# Substitutions in a minibinder against a Parasutterella transcriptional regulator

Target, a transcriptional regulator from Parasutterella: MRNIKTKRYVKIAMKLKHYFEKHPEISQKHLAEQLGVTPEFVSMLVTGKRTGSIEKCILIEELTNGEVTVEDLRPQNSWNKMRNNLLRRMINQ

Starting minibinder: NVNEDPEPGTLPGAIADARTIFKELKKMASMVLKKAKSGSLKKKIAKEIVRDLKNFFVSQTSGDIKKHDSPKLKKILAEAEEYEKESLALLN

Computed backbone of the complex, before any changes:
């Protein structure tokens, strides 16, 4: 009724939710097994009730073949900035 | 649930994230350094890693986190500074 929706977590959660919609053969339980967490933890990621550590976000990016990125899950972008700085050095050699 | 994965933005979460970032940046730095022939480049990268870890921790704990003088975070930063010193030793 007067609930002010937390747009920040809803926007973050939509990428992971869309991943499961695009891949109906992949369950939240299966992803939880691959991450070594409970299905409840994955449910909280999908609904936006919390987000994951950088470690879990990196694993999710790998397990989704890049469809859900660390920056999709953690919009603060500190990790992406540090990673991109090193990648630029690799390119500019 | 909290025990499975420290919540980002808390002190335990910031410590865990800082450790992950240090580990991953060292791996990426190793790839850059395979092509580099200069210890000065390795030193520059190590200094950037230390700076980035400090900036990351501040950003995760916000500017009002003066009360979070964590020995565990200090240890992570000291390990990164030791990595910088090791990079200098390779120049000699």
């Amino acid at each position: 009724m007067r609930n002010i929706k937390t747009k920040r977590y809803v926007k973050i959660a939509m990428k992971l939710k869309h991943y499961f919609e695009k891949h109906p053969e992949i369950s939240q339980k299966h992803l939880a097994e691959q991450l070594g967490v409970t299905p409840e933890f994955v449910s909280m990621l999908v609904t936006g009730k919390r987000t994951g550590s950088i470690e879990k976000c990196i694993l999710i990016e790998e397990l989704t073949n890049g469809e859900v990125t660390v920056e999709d899950l953690r919009p603060q972008n500190s990790w992406n900035k540090m990673r991109n700085n090193l990648l630029r050095r690799m390119i500019n050699q | 649930n909290v025990n499975e994965d420290p919540e980002p933005g808390t002190l335990p979460g910031a410590i865990a994230d800082a450790r992950t970032i240090f580990k991953e940046l060292k791996k990426m730095a190793s790839m850059v350094l395979k092509k580099a022939k200069s210890g000065s480049l390795k030193k520059k990268i190590a200094k950037e890693i230390v700076r980035d870890l400090k900036n990351f921790f501040v950003s995760q704990t916000s500017g009002d986190i003066k009360k979070h003088d964590s020995p565990k975070l200090k240890k992570i930063l000291a390990e990164a500074e030791e990595y910088e010193k090791e990079s200098l030793a390779l120049l000699n």

All structures here are modeled, so every effect on binding is a prediction rather than a measurement.

1. Once I21K is introduced, the design becomes a far weaker predicted binder. In the binder's first helix, I21 rests against target I54, W79 and M82. The lysine mutant cannot be placed reliably, probably because a charge is costly to bury among these hydrophobic side chains. The starting design remains the current lead.

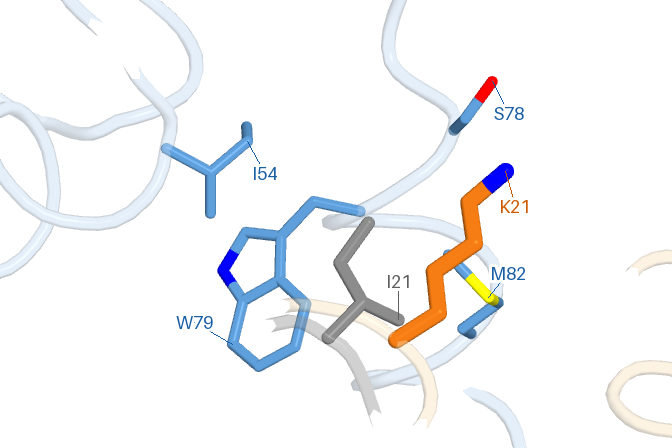
I21K laid onto the earlier pose, with the old side chain gray, the new one orange, and target I54, S78, W79 and M82 blue. These views use one predicted model apiece and draw its polar contacts as dashes; a bond that most other predictions lack is treated as absent in the text.

2. The predicted effect of F56L on affinity is beneficial. In the binder's second helix, F56 only grazes target S78, whereas leucine settles against target W79 and M82. Binder M28 and L41 gain packing while I21 and L25 lose some, suggesting a wider readjustment. This mutant becomes the current lead.

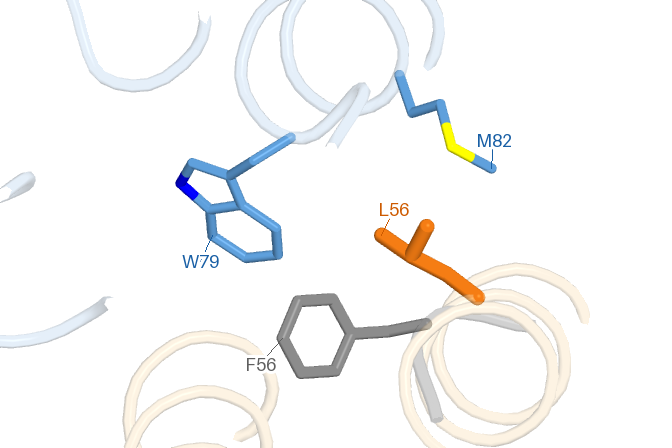
F56L with target W79 and M82, the old binder laid onto the new pose.

3. E4I/M31L/S40V appears to impair modeled binding and is set aside. Binder E4, in the N-terminal loop, lies against target V37 and T38 and hydrogen-bonds to T38; isoleucine keeps none of this. The other two positions retain their contacts, making E4I the likeliest cause, though it is not tested alone.

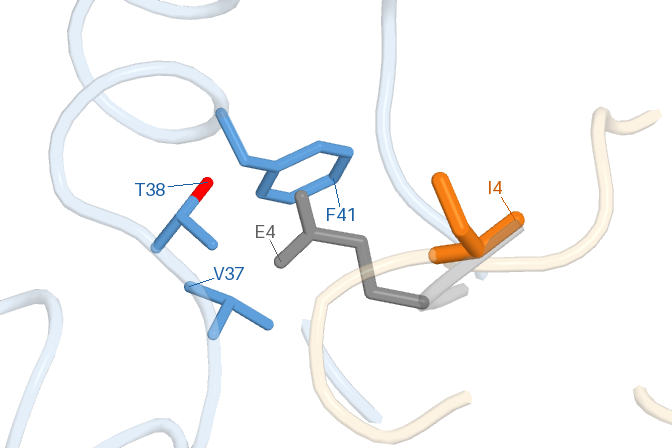
E4I with target V37, T38 and F41.

4. Introduce P6Y/I49E/D52E and you get a steep decline in predicted binding. The salt bridge to target R89 passes from binder position 52 to 49, putting a carboxylate against hydrophobic target L86. Binder Y6 makes a backbone hydrogen bond to target R50, but neighboring D5 loses its salt bridges. Either region could be responsible, and the current lead stands.

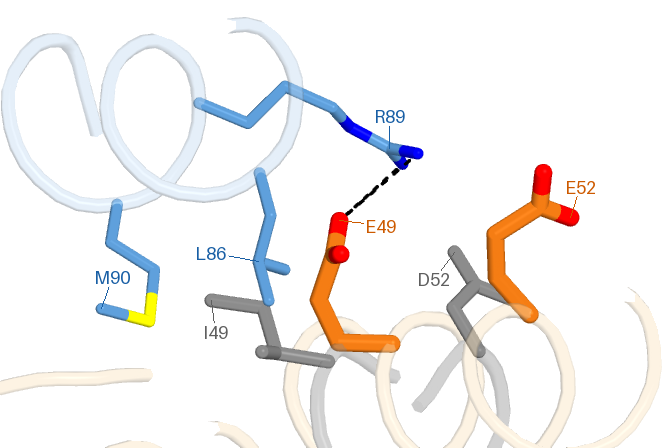
I49E and D52E with target L86, R89 and M90.

5. Once D5W/V32N/I49L is introduced, predicted binding becomes much weaker. Binder D5 forms salt bridges with target R50 and K56 and hydrogen bonds with target S53, while tryptophan offers only packing. The pose shifts, and binder E4 loses its hydrogen bonds. Binder N32 meets target M90 and L49 eases away from target L86, but the lost polar network seems the larger cost. None of these substitutions is kept.

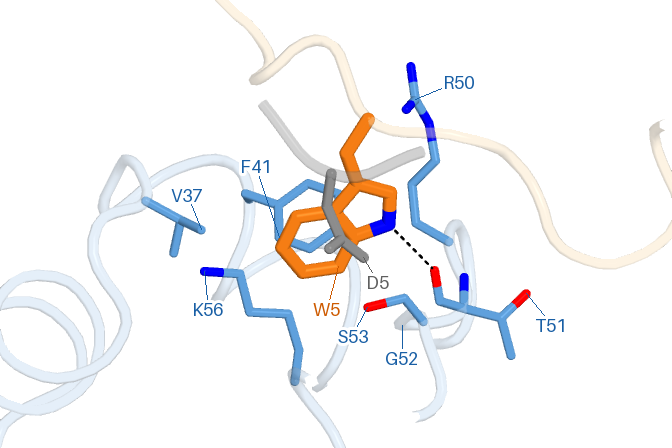
D5W with target V37, F41, R50, S53 and K56.

6. No appreciable effect on affinity is expected from D69N. Neither side chain at this binder loop position makes lasting contact with the target, so the charge presumably matters little. The current lead is unchanged.

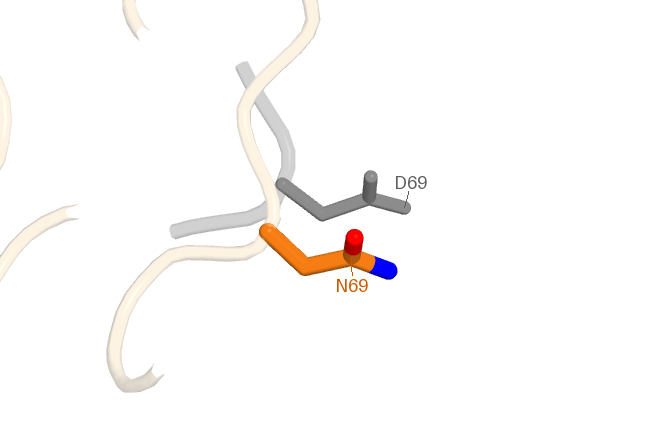
D69N, with no target residue near enough to draw.

7. E24R/L25Y/D52Y appears to weaken computed binding and is dropped. Binder E24 lies against target I58 and W79, whereas arginine merely brushes I58, and binder Y25 finds no stable partner. Binder Y52 reaches target R83 and L87 but gives up the salt bridge to R89. Binder M28 also loses packing, so the damage may be shared.

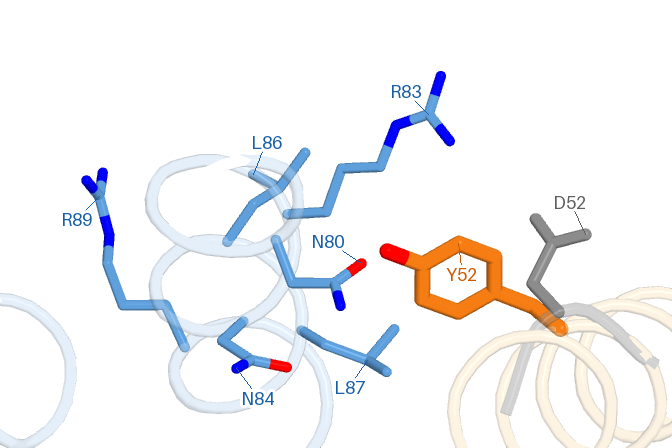
D52Y with target R83, L86, L87 and R89.

8. Introduce E4Q/L56F/S62K and you get an improvement in predicted binding. Binder Q4 preserves the hydrogen bonds to target T38 and adds contact with target F41. The restored binder F56 now sits against target S78, W79 and M82, while binder K62 has no lasting partner. Closer packing may help, but no single substitution can take the credit, particularly as leucine was favored earlier at position 56. All three pass into the new current lead.

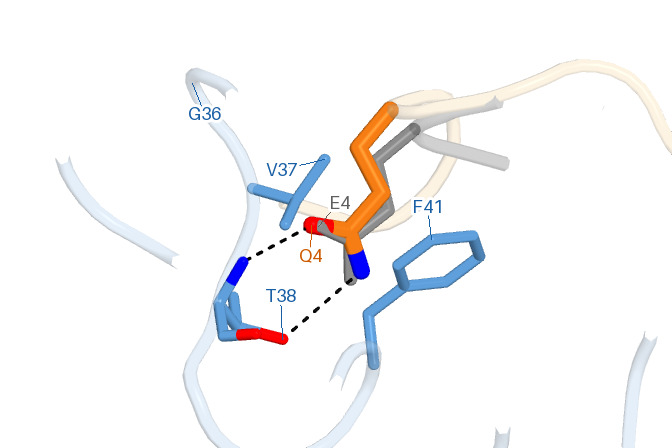
E4Q with target G36, V37, T38 and F41.

9. With A16H/I21V/I49L in place, the design becomes a weaker predicted binder. The smaller binder V21 still reaches target I54 but no longer W79, and binder Q4 loses its hydrogen bonds to target T38. A hydrogen bond from binder H16 to target E55 and added contact between binder L49 and target R89 apparently cannot compensate. The current lead stays.

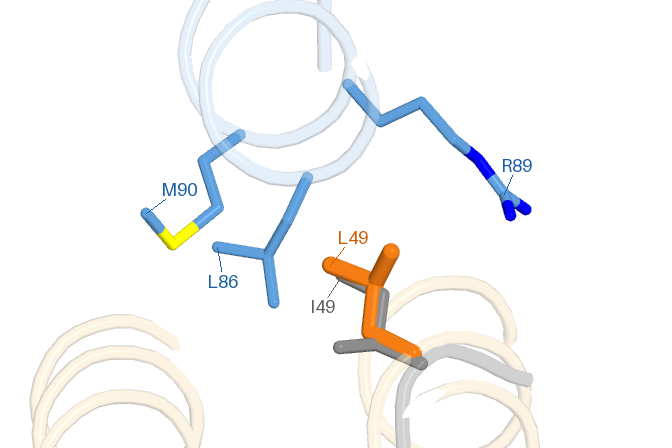
I49L with target L86, R89 and M90.

10. The computed effect of P8W on affinity is strongly detrimental. Binder P8 fits against target T51, G52 and R74; tryptophan exchanges G52 for target Y9. That swap hardly explains so large a loss. Proline, which is retained, may hold the loop in shape or suit a space too tight for an indole.

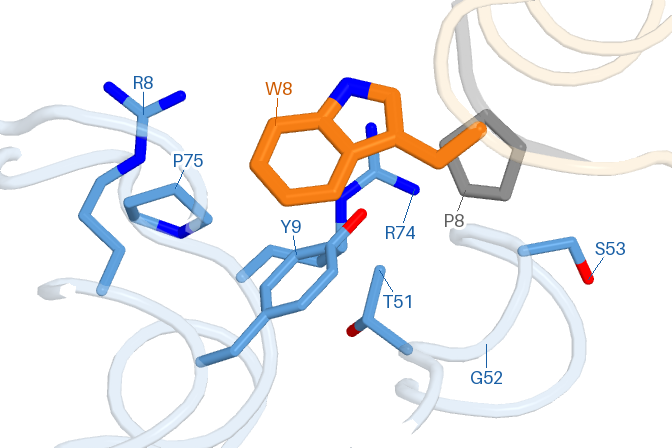
P8W with target Y9, T51, G52 and R74.

11. H68F appears to have essentially no effect on modeled binding. Neither ring at this position in the binder's second helix engages the target, so the extra hydrophobic surface probably goes unused. It is not carried forward.

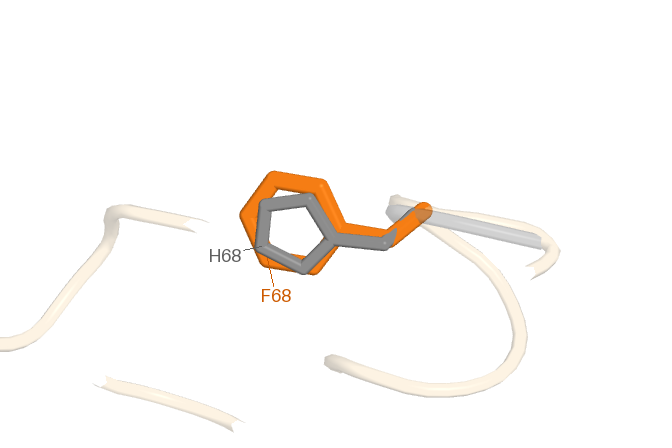
H68F, with no target residue within drawing range.

12. Introduce D5A and predicted binding falls sharply. Alanine only skims target R50, losing the salt bridges to target R50 and K56 and the hydrogen bonds to S53. Binder Q4 also loses its bonds to target T38. This lone substitution suggests that aspartate anchors the surrounding loop, and the current lead keeps it.

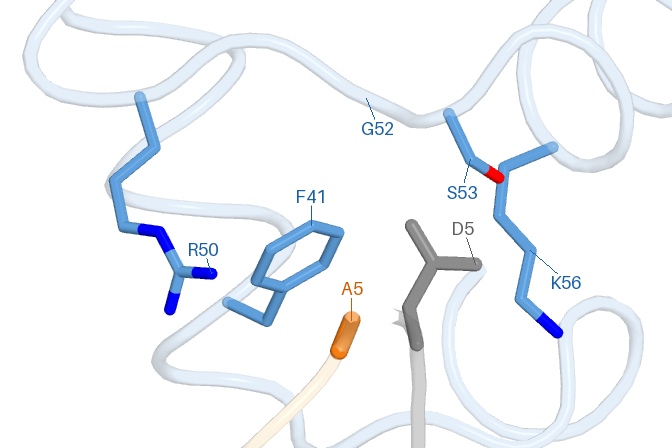
D5A with target F41, R50, G52, S53 and K56.

13. Once Q4R/E7F/K42F is introduced, the binder is expected to hold less tightly. Binder R4 abandons glutamine's contacts with target V37, T38 and F41, perhaps because arginine is too long or unsuitably charged. Binder F7 still touches target R50, and F42 adds packing against target Q93. Position 4 is therefore the main suspect, though unproven, and the mutant is discarded.

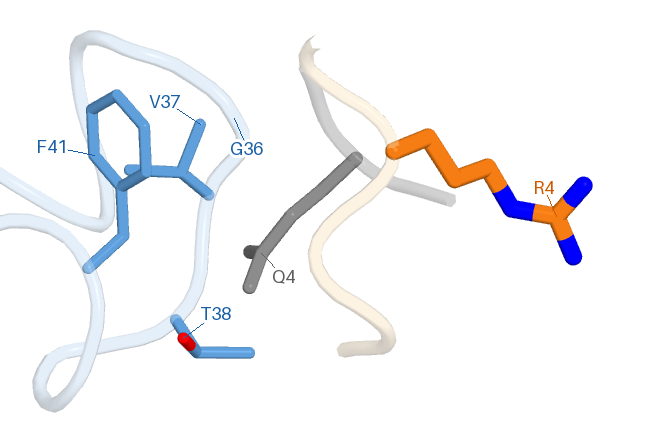
Q4R with target G36, V37, T38 and F41.

14. The expected effect of E81K on affinity is negligible. This position in the binder's third helix has no steady target partner with either charge, which probably explains its tolerance. The current lead carries on.

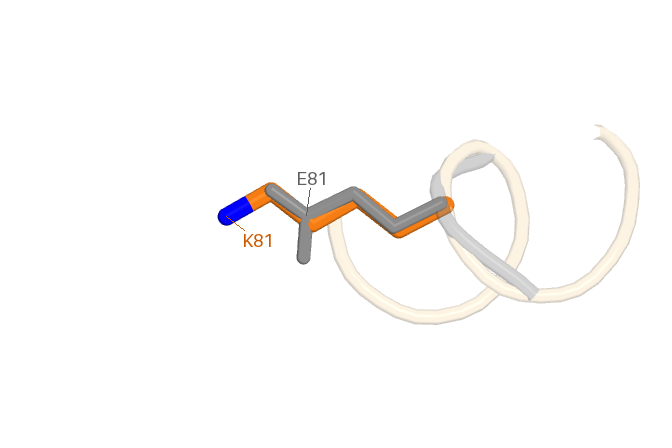
E81K, with no target residue close enough to show.

15. D5E/K42R/D52N appears to impair predicted binding and is not adopted. Binder E5 keeps its bonds to target S53 and K56 but loses the R50 salt bridge, and binder Q4 slips from its site, hinting that length matters alongside charge. However, binder R42 also loses the backbone hydrogen bond to target Q93, and binder N52 cannot form a salt bridge with target R89.

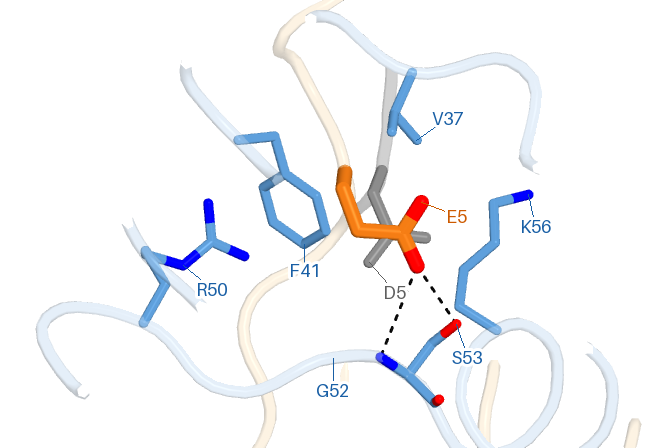
D5E with target F41, R50, S53 and K56.

16. Introduce V2E/Q4E/K23R and you get no real shift in predicted binding, so the current lead holds. Binder E2 has no lasting contact, and R23 only brushes target E55. Binder E4 reproduces glutamine's contacts, including target F41, suggesting that either residue serves and that E4Q alone may not explain the gain in mutant 8.

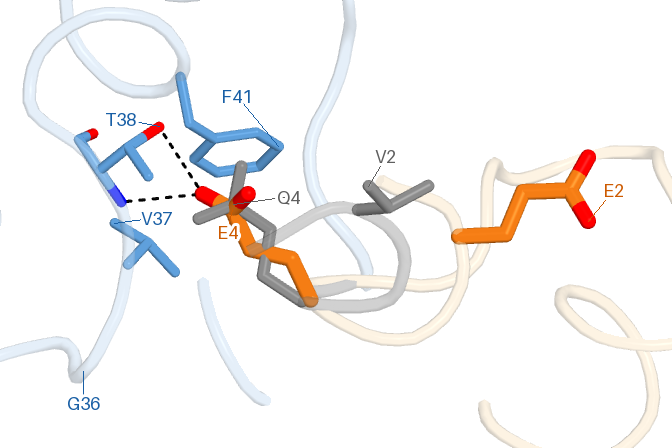
Q4E and V2E with target G36, V37, T38 and F41.

17. Once E24D is introduced, the design becomes a weaker predicted binder. The shorter acid gains a hydrogen bond to target W79 and a salt bridge to R83, but leaves target I58, while binder M28 loses target L86. Lost packing plausibly outweighs the new polar contacts, which must compete with water. Glutamate stays.

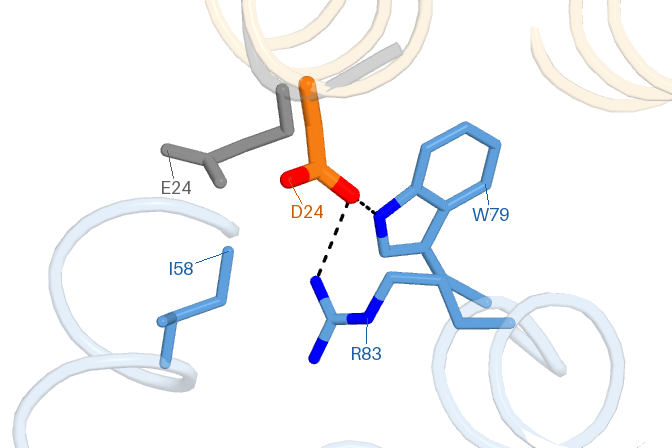
E24D with target I58, W79 and R83.

The best design overall is mutant 8: NVNQDPEPGTLPGAIADARTIFKELKKMASMVLKKAKSGSLKKKIAKEIVRDLKNFFVSQTKGDIKKHDSPKLKKILAEAEEYEKESLALLN

Because position 56 has returned to phenylalanine, it differs from the start only by E4Q/S62K. Its interface is confidently modeled and its predicted binding is far better, although the contacts at those two positions do not fully explain the gain.

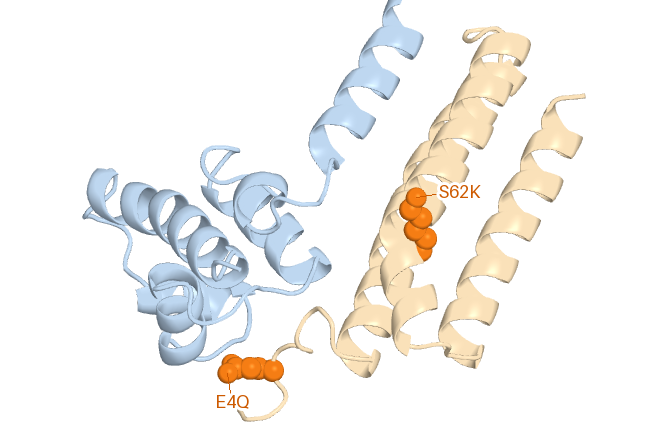
The final complex, with the target pale blue, the binder pale orange and side chains that differ from the start as orange spheres.

Against this target, the predictions favor a binder that pairs a closely fitted polar loop with a hydrophobic helical face. In the loop, they favor aspartate at position 5 for target R50, S53 and K56, glutamine or glutamate at 4 for target T38, and proline at 8. On the helices, binder I21, L25, M28, I49 and phenylalanine or leucine at 56 cover target I54, W79, M82 and L86. Glutamate at 24 supplies the reach to target I58, while binder D17 and D52 pair with target R74 and R89, though neither pairing is tested in isolation.

The predictions disfavor charge within the hydrophobic face, a bulky ring at 8, replacing the aspartate at 5 and shortening the acid at 24. The substitutions tried away from the interface, at binder positions 68, 69 and 81, offer no expected gain.